Student: Let's start with the design as given. The target is a DUF4198 domain-containing protein from Bacteria, and the sequence may be one domain of it.
Target sequence: MKKVLLTGLCVFAGVALSAHDMFLKLETFFLKPHSPITVSLFNGTFDKSENVITRDRMVEVSIVGPQTGRVHPDTSQWRESGNTTWLDFKTGEEGTYVLGVSTKPKMIELAAKDFNDYLEHDGVLDVLAARKESNEPDKAVREMYSKHVKTIFQVGEKRSGAFKERLNYPIEIVPLQNPYTLKPGGLLEVLVLRDGNPVSNQLVYASYEGYHQHADTSGHVEAVKTRTDENGLAQIKLSQAGKWYLRLIHMVPSNKDGVDYESNWTTLTFEIKAAARK
The binder is a 93-residue minibinder.
Starting binder sequence: MPDLDISVEDFRRLPPDERAEFAEKYGGRALEILERLVAAAANFSELGFNADGSLVEDDDPDYTLHRRRDPSSPSGSYYYTLYANGDIIRLRA

Predicted structure:
Amino acid sequence: MKKVLLTGLCVFAGVALSAHDMFLKLETFFLKPHSPITVSLFNGTFDKSENVITRDRMVEVSIVGPQTGRVHPDTSQWRESGNTTWLDFKTGEEGTYVLGVSTKPKMIELAAKDFNDYLEHDGVLDVLAARKESNEPDKAVREMYSKHVKTIFQVGEKRSGAFKERLNYPIEIVPLQNPYTLKPGGLLEVLVLRDGNPVSNQLVYASYEGYHQHADTSGHVEAVKTRTDENGLAQIKLSQAGKWYLRLIHMVPSNKDGVDYESNWTTLTFEIKAAARK
Amino acid sequence: MPDLDISVEDFRRLPPDERAEFAEKYGGRALEILERLVAAAANFSELGFNADGSLVEDDDPDYTLHRRRDPSSPSGSYYYTLYANGDIIRLRA
């Protein structure tokens, strides 16, 4: 089978590759109170889900709104259709809501070259640099990864504080402003937490739905690339109206037998409304 | 980068008419938050901040006060950022 190693990259594309981000996405992030809605869980790119994420892979699912504590949707609220996973729920009172999903760790093994290519293309550049500096051996690399994602949406006109709620996932992006107070051209500041602790010098990427259709660059370039400061804070210029995402991969060497690296993947999604014409 | 960058001392010394202008521009709630911050410092009381810099018991929908370590300070001093309805206000200790 001469193409088995080449299908290693196809296995990445076909089997929830480490190159596949997870995104919570809504058709619109501006919802009515007391209304049935659906949230999609994409596994792939922000524009296309390539595979479902089955409910049994989720270790935690939470919704926080203005008048409820942390609520856990029932398993019956989840469904799969095609390559997409869906959550059905009914909105409550007006306010700003956060929904989060955290998944179980999985193992993956890659040839050294394929691992280094992945680090470069998916923006794990510090680990790539460390591997090059230390002349890591040309042998297979085992990575234990898990994904922890959030979405923030607005119900009605009244704002509330759930946008900054800590869900205490292994990796978490927490905005310091309610995204629904921001306009195109605004600056969003976010805190990046690893097990509740600020992470300095972390690469953070951000873009919006349809960016690659309007850009001259290849598919792995985002509209924003920045780093957290010594306090774990990163600034994101929100250049466009539309559906936005932030993403990052936090990766460290592992001390576990048979594991070379541990990584935690996260995304945060929201929508920026176009400025009203006056 | 911040919409306003001011020291705690300069804020404390703002005369009443400039405090009124501040409240008109950034909201009365922003003024209240910063007045509490300055009063806590003056009375050897501290507002409660979590290890991640967030304010303890922060449930405000429009205003976030965040404490940041100054990496250049040998004593480990802090400075503060108030996020007020999309505006960013820095208070230097």
How does it sit on the target?

Tutor: It docks mainly through a loop running from D52 to P71 and two strands beside it. In the loop, the binder's D52 forms a salt bridge with the target's R166 and rests against L191 and P198, while S54 hydrogen-bonds to R166. The binder's D58 pairs with the target's K164, which also receives backbone hydrogen bonds from D60 and Y63. On strand 2, T64 hydrogen-bonds to K164 and to the backbone of L176, H66 lies against L176 and L233, R68 forms a salt bridge with E189, and the backbone of R69 bonds to N231. On strand 3, Y83 covers L176 and Q177 and hydrogen-bonds to E189. Both the structures and the binding effects we discuss are computed, and only experiments could confirm them.

Student: I'll call the best design so far the parent sequence. Characterise the binding outcome of two replacements made together: M to E at position 1 and D to E at position 59, both in loops.

Tutor: Severely impaired binding is predicted, so the parent sequence stays as it is. The binder's M1 only grazes the target's L187 and Q235, and D59 only grazes G161. With both replacements, the model finds no placement it trusts, so the new contacts can't be read. D59E even keeps its negative charge. These slight contacts don't explain so large a loss, and the pair can't be separated.

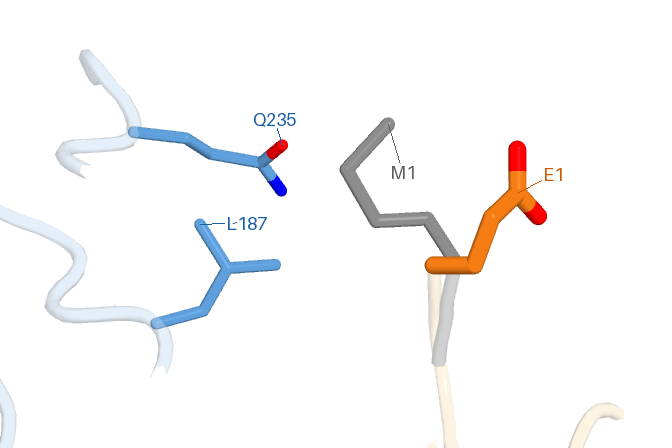
M1E, with the old side chain gray, the new one orange and the target's L187 and Q235 blue, the variant laid onto the earlier design's pose. In every panel, a dashed line is a polar contact in that particular model; the discussion ignores those that don't recur across predictions.

Student: How does D to Y at position 62, in the loop, together with Y to F at position 83, on strand 3, look for binding?

Tutor: Poor; binding is predicted to deteriorate greatly, and the parent sequence is kept. D62 has only a passing contact with the target's R159. Y83 does much more, covering L176, Q177 and E189 and hydrogen-bonding to E189. The model has no reliable pose for the variant. F keeps the aromatic ring but loses the hydroxyl, so a missing polar partner for E189 may contribute, though D62Y could matter as well.

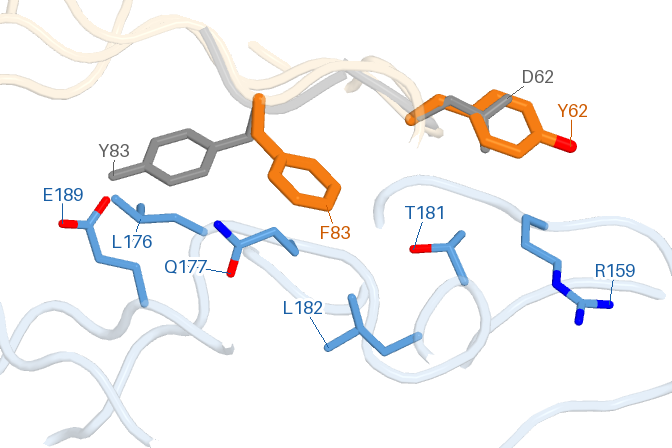
Y83F and D62Y, shown with the target's R159, L176, Q177, T181, L182 and E189.

Student: Is the variant with M to N at position 1 and D to S at position 52 worth synthesizing if my goal is tighter binding?

Tutor: No, it is predicted to bind much worse, and neither replacement is carried forward. M1 has little contact to lose. D52 is the binder's salt-bridge partner for the target's R166 and also lies against L191 and P198. S is smaller and uncharged, so losing that charge pairing is a plausible reason. The variant has no dependable pose to check this against, and M1N came along with it.

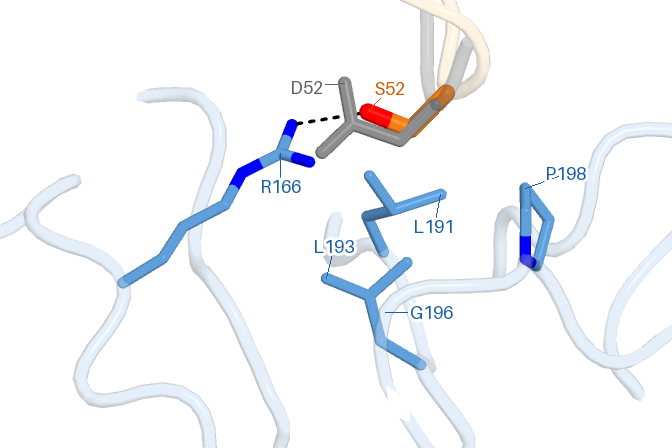
D52S, shown with the target's R166, L191, L193, G196 and P198.

Student: Characterise the binding outcome of D to Y at position 58, in the loop, with R to H at position 69, on strand 2.

Tutor: Impaired binding is predicted, a clear loss though not a collapse, so the parent sequence stands. D58 starts in a salt bridge with the target's K164, and Y58 has no lasting contact with the target. At position 69 the backbone hydrogen bond to N231 survives the change to H. The likelier cause is therefore the lost acid opposite K164, but the two replacements weren't separated.

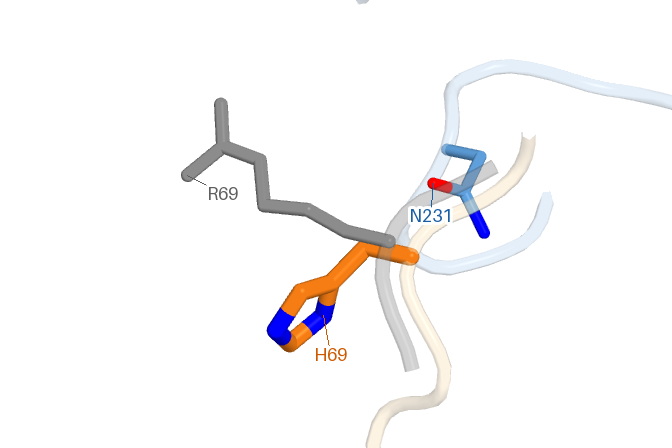
R69H, shown with the target's N231.

Student: How does T to D at position 64 with R to Y at position 69, both on strand 2, look for binding?

Tutor: Poor; a large loss of binding is predicted, and both replacements are dropped. T64 hydrogen-bonds to the target's K164 and to the backbone of L176, while R69 contributes a backbone hydrogen bond to N231. The variant's pose is too uncertain to show which of these survive. D might be expected to suit a lysine, so simple charge doesn't explain the result, and the contacts don't settle which replacement does the harm.

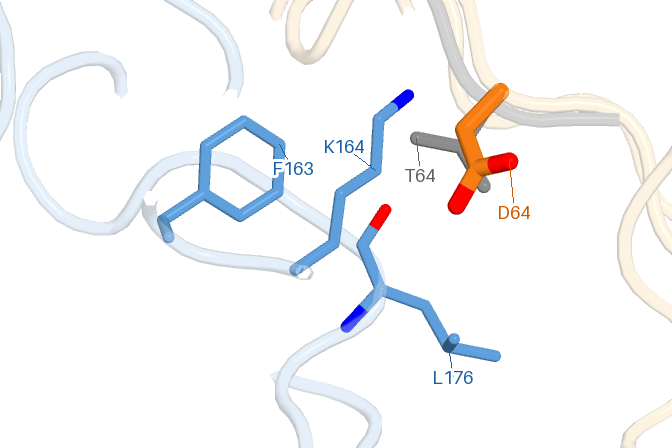
T64D, shown with the target's F163, K164 and L176, the variant laid onto the earlier design's pose.

Student: Is the variant with R to Y at position 68, on strand 2, and Y to I at position 83, on strand 3, worth synthesizing for tighter binding?

Tutor: No, it probably binds far worse by these predictions, and the parent sequence doesn't change. Both binder residues serve the target's E189: R68 through a salt bridge and Y83 through a hydrogen bond. R68 also touches L233, and Y83 covers L176 and Q177. Y68 has no positive charge and I83 has no polar group, so E189 probably loses much of its support. No trustworthy pose emerges, and the two effects remain tangled.

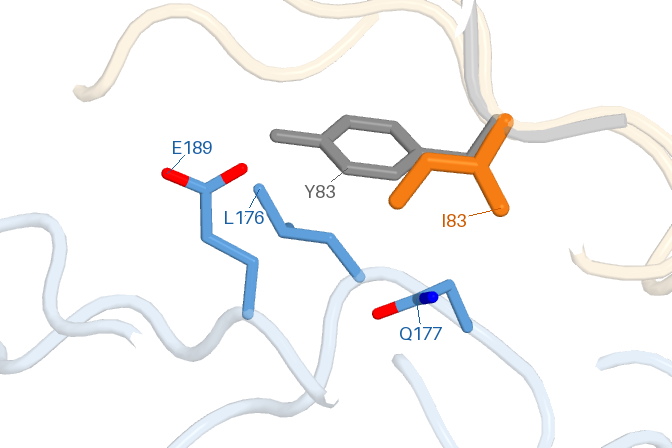
Y83I, shown with the target's L176, Q177 and E189, the variant laid onto the earlier design's pose.

Student: Characterise the binding outcome of D to N at position 52 with D to V at position 58, both in the loop.

Tutor: Strongly impaired binding is predicted, and neither change is kept. The parent's D52 pairs with the target's R166, and its D58 pairs with K164. N is close to D in size but neutral, and V is neutral and nonpolar. Removing two negative charges that face two positive residues is a reasonable explanation. The model can't place this variant confidently, so the share of each is unknown.

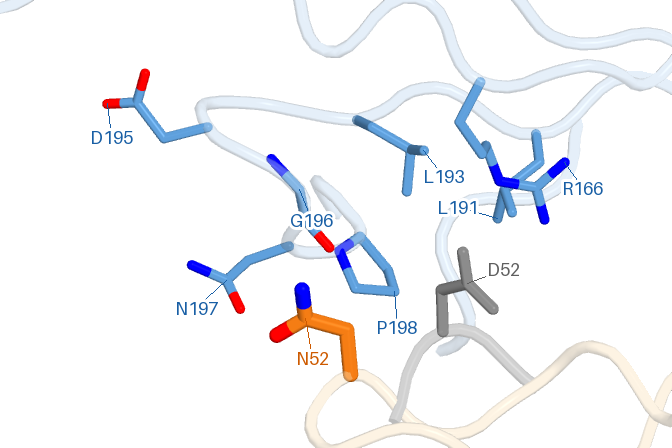
D52N, shown with the target's R166, L191, L193, D195, G196, N197 and P198, the variant laid onto the earlier design's pose.

Student: How does I at both position 52, replacing D, and position 64, replacing T, look for binding?

Tutor: Poor; binding is predicted to fall sharply, so the parent sequence remains. D52 has its salt bridge with the target's R166, and T64 has hydrogen bonds to K164 and the backbone of L176. I is nonpolar and can replace neither kind of interaction, which probably matters more than any added greasy surface. The pose is again unreliable, and the two positions can't be judged apart.

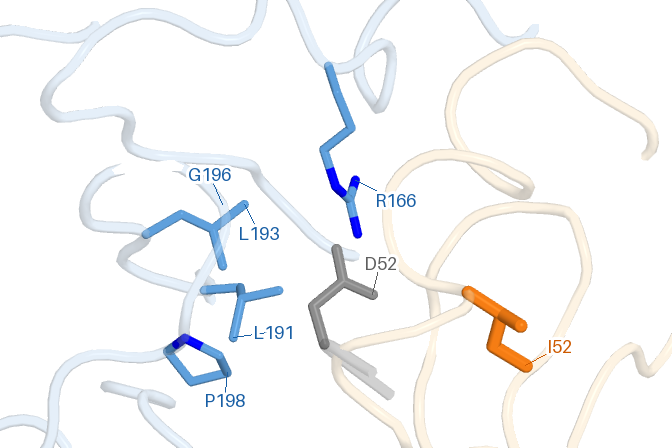
D52I, shown with the target's R166, L191, L193, G196 and P198, the variant laid onto the earlier design's pose.

Student: Is the variant with the single replacement G to R at position 86, in the loop after strand 3, worth synthesizing for tighter binding?

Tutor: Yes, likely worth it: binding is predicted to improve, and R86 joins the parent sequence. G86 has no side chain and only brushes the target's Q177, T181 and L182. R86 lies against L182, and the neighbouring N85 now rests on T181. The added reach probably outweighs a drawback, which is that R86 sits near K183, another positive charge.

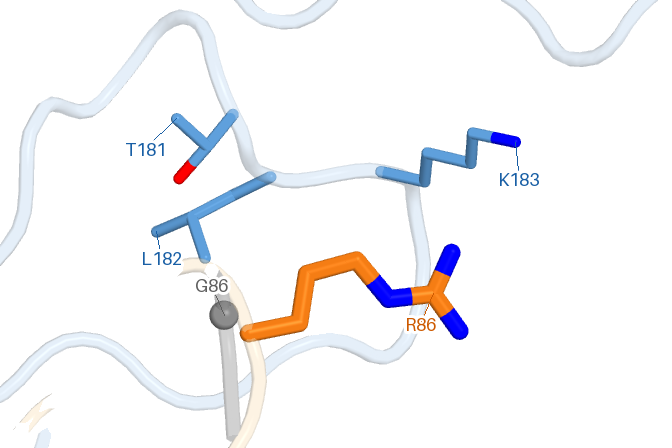
G86R, shown with the target's T181, L182 and K183.

Student: Now with R86 in the parent sequence, characterise the binding outcome of R to A at position 13, in helix 1, with R to K at position 69, on strand 2.

Tutor: Improved binding is predicted, and both replacements are carried forward. Position 13 has no lasting contact with the target before or after. K69 keeps the backbone hydrogen bond to N231 and the positive charge. The gains appear elsewhere: D58 lies against K164, P61 against R159, and R86 hydrogen-bonds to the backbone of T181. Why these follow from the two replacements isn't clear, and neither can be credited alone.

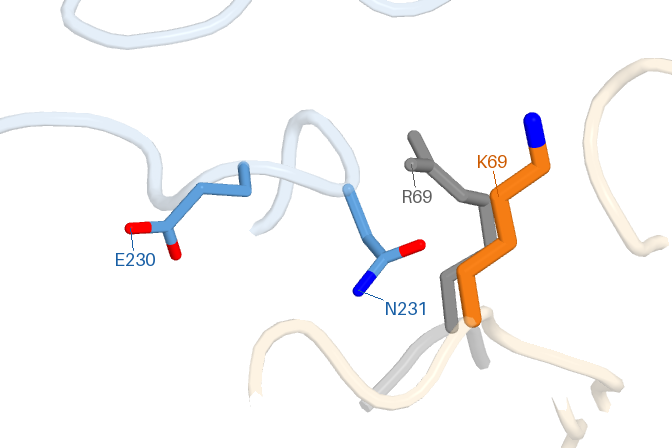
R69K, shown with the target's E230 and N231.

Student: How does R to N at position 68, on strand 2, with N to H at position 85, in the loop, look for binding?

Tutor: Poor; a large drop in binding is predicted, so the parent sequence holds. R68 forms the salt bridge with the target's E189 and touches N231 and L233, while N85 makes only light contact with R159, Q177 and T181. N68 is shorter and neutral, so losing the charge pairing with E189 is the likelier problem. The pose is not dependable, though, and N85H can't be excluded.

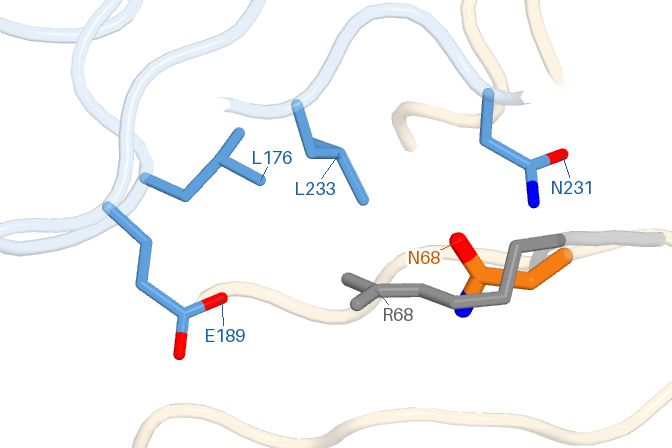
R68N, shown with the target's L176, E189, N231 and L233, the variant laid onto the earlier design's pose.

Student: Is the variant with only R to G at position 86 worth synthesizing for tighter binding?

Tutor: No, it is predicted to bind worse, by a clear margin, so R86 stays. In the parent sequence R86 hydrogen-bonds to the backbone of the target's T181 and lies along T181, L182 and K183. G86 keeps no steady contact, and R68 also loses its touch on N231. As this is a single replacement, the lost side chain is the probable cause, even with K183 close by.

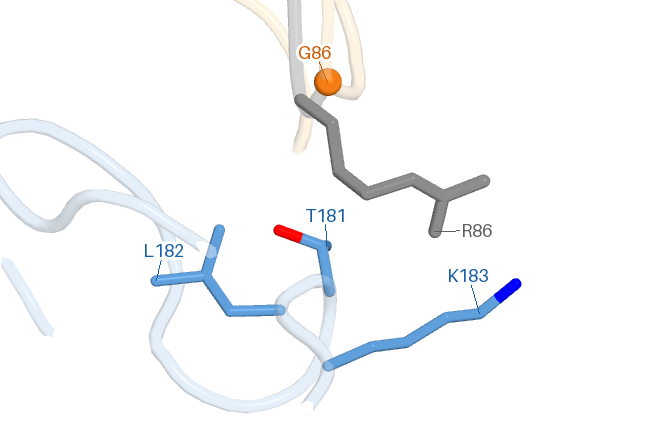
R86G, shown with the target's T181, L182 and K183.

Student: Characterise the binding outcome of D to S at position 59, in the loop, with Y to L at position 83, on strand 3.

Tutor: Badly impaired binding is predicted, and the parent sequence is unchanged. D59 has only a slight contact with the target's G161. Y83 covers L176 and Q177 and hydrogen-bonds to E189. L could still offer a nonpolar surface but has neither ring nor hydroxyl, so the Y83 change is the more likely source. With no reliable pose and two replacements, that stays an inference.

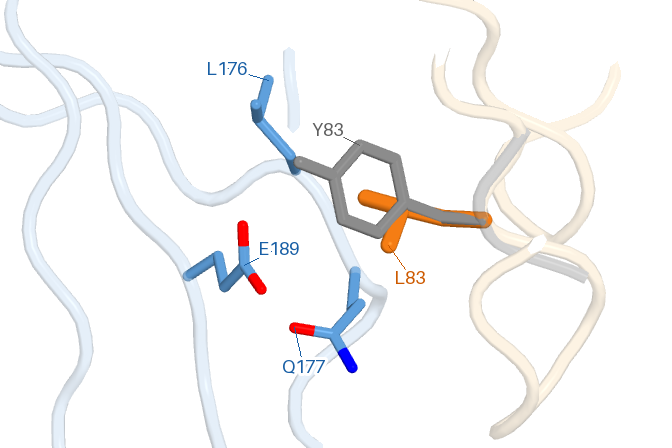
Y83L, shown with the target's L176, Q177 and E189, the variant laid onto the earlier design's pose.

Student: How does H to F at position 66, on strand 2, with N to D at position 85, in the loop, look for binding?

Tutor: Promising: binding is predicted to improve, and both replacements enter the parent sequence. H66 touches the target's L176 and L233; F66 touches those two and L191. A nonpolar ring plausibly suits this leucine cluster better. D85 rests on T181. Elsewhere the changes are mixed: S54 gains a hydrogen bond to R166 and P61 a backbone one with G161, while D52, D58 and P61 lose some side contacts. The credit is shared.

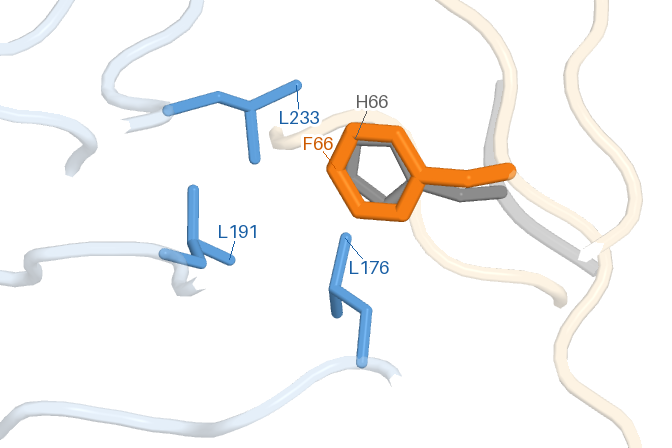
H66F, shown with the target's L176, L191 and L233.

Student: Is the variant with D to Q at position 52, and nothing else, worth synthesizing for tighter binding?

Tutor: No, it probably binds much worse according to the predictions, so D52 remains. It holds the salt bridge with the target's R166 and touches P198. Q is polar but neutral and slightly longer. Here the replacement stands alone, so the loss belongs to position 52, and the missing negative charge is the simplest explanation. The model offers no firm pose that would show more.

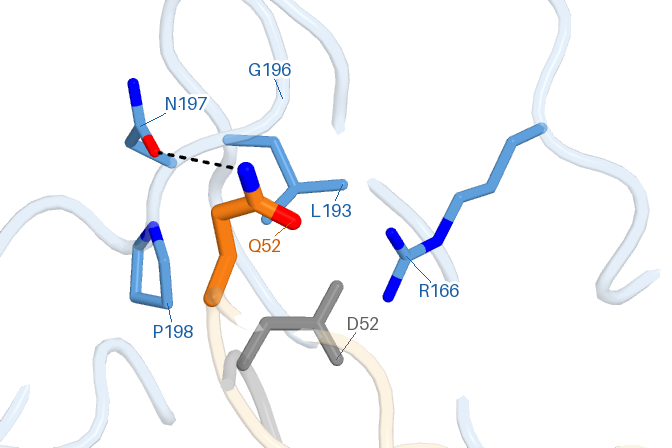
D52Q, shown with the target's R166, L193, G196, N197 and P198.

Student: Characterise the binding outcome of R to G at position 86 in the present parent sequence, which has F66 and D85.

Tutor: Strongly impaired binding is predicted, so R86 is kept. R86 lies against the target's L182, and G86 only skims L182 and L187. D85 loses its contact with T181, and P61 loses its backbone hydrogen bond with G161. D52, D58 and P61 pick up other contacts, but these don't make up the difference. Losing the long side chain is again the likely reason.

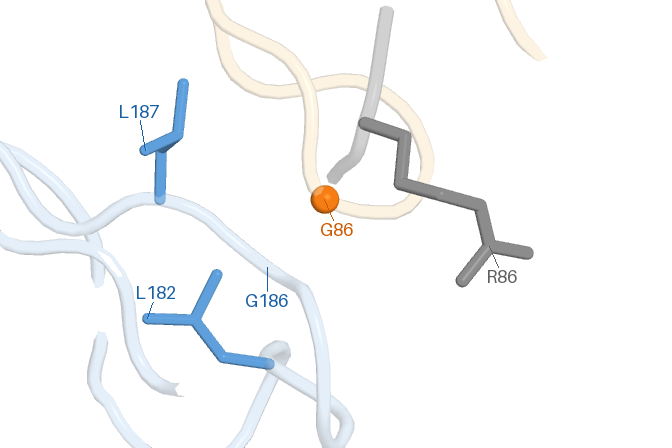
R86G, shown with the target's L182, G186 and L187, the old binder laid onto the new pose.

Student: So which design comes out best overall?

Tutor: The parent sequence we now hold, which is predicted to bind far better than the start. It carries R13A, H66F, R69K, N85D and G86R.
Final binder sequence: MPDLDISVEDFRALPPDERAEFAEKYGGRALEILERLVAAAANFSELGFNADGSLVEDDDPDYTLFRRKDPSSPSGSYYYTLYADRDIIRLRA

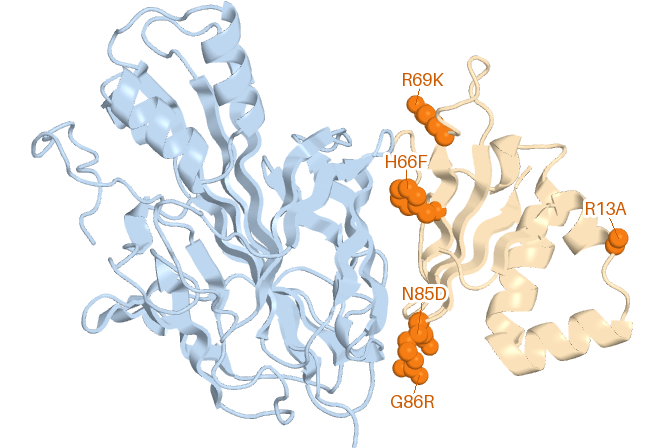
The whole final complex, with the target pale blue, the binder pale orange and the side chains that differ from the start shown as orange spheres.

Student: What does this target want from a binder?

Tutor: The predictions favor matching its charges first. Opposite the target's R166, keep an acid at position 52: S, N, I and Q all coincide with large predicted losses, and Q does so alone. Opposite K164, an acid at position 58 also looks valuable, though Y and V there were only tried alongside other replacements. Opposite E189, the predictions favor a positive R68 and a Y83 that offers both a ring and a hydroxyl. Every substitute at those two positions fares badly, but always in company.

For the leucines L176, L191 and L233, an aromatic, nonpolar side chain at position 66 looks suitable, with the credit shared with D85. Near T181 and L182, a long side chain at position 86 is the best-supported gain: R helps when added alone, and removing it hurts twice, despite K183 nearby.

Position 69 mainly lends its backbone to N231. K is acceptable there, while H and Y appear only in weaker paired variants. T64 is best left alone, since D and I both accompany large losses. Avoid neutralising the acids that face R166 and K164, or stripping the polar groups that face E189. Be cautious at positions 1 and 59 too, where the contacts are slight and the predicted losses remain unexplained.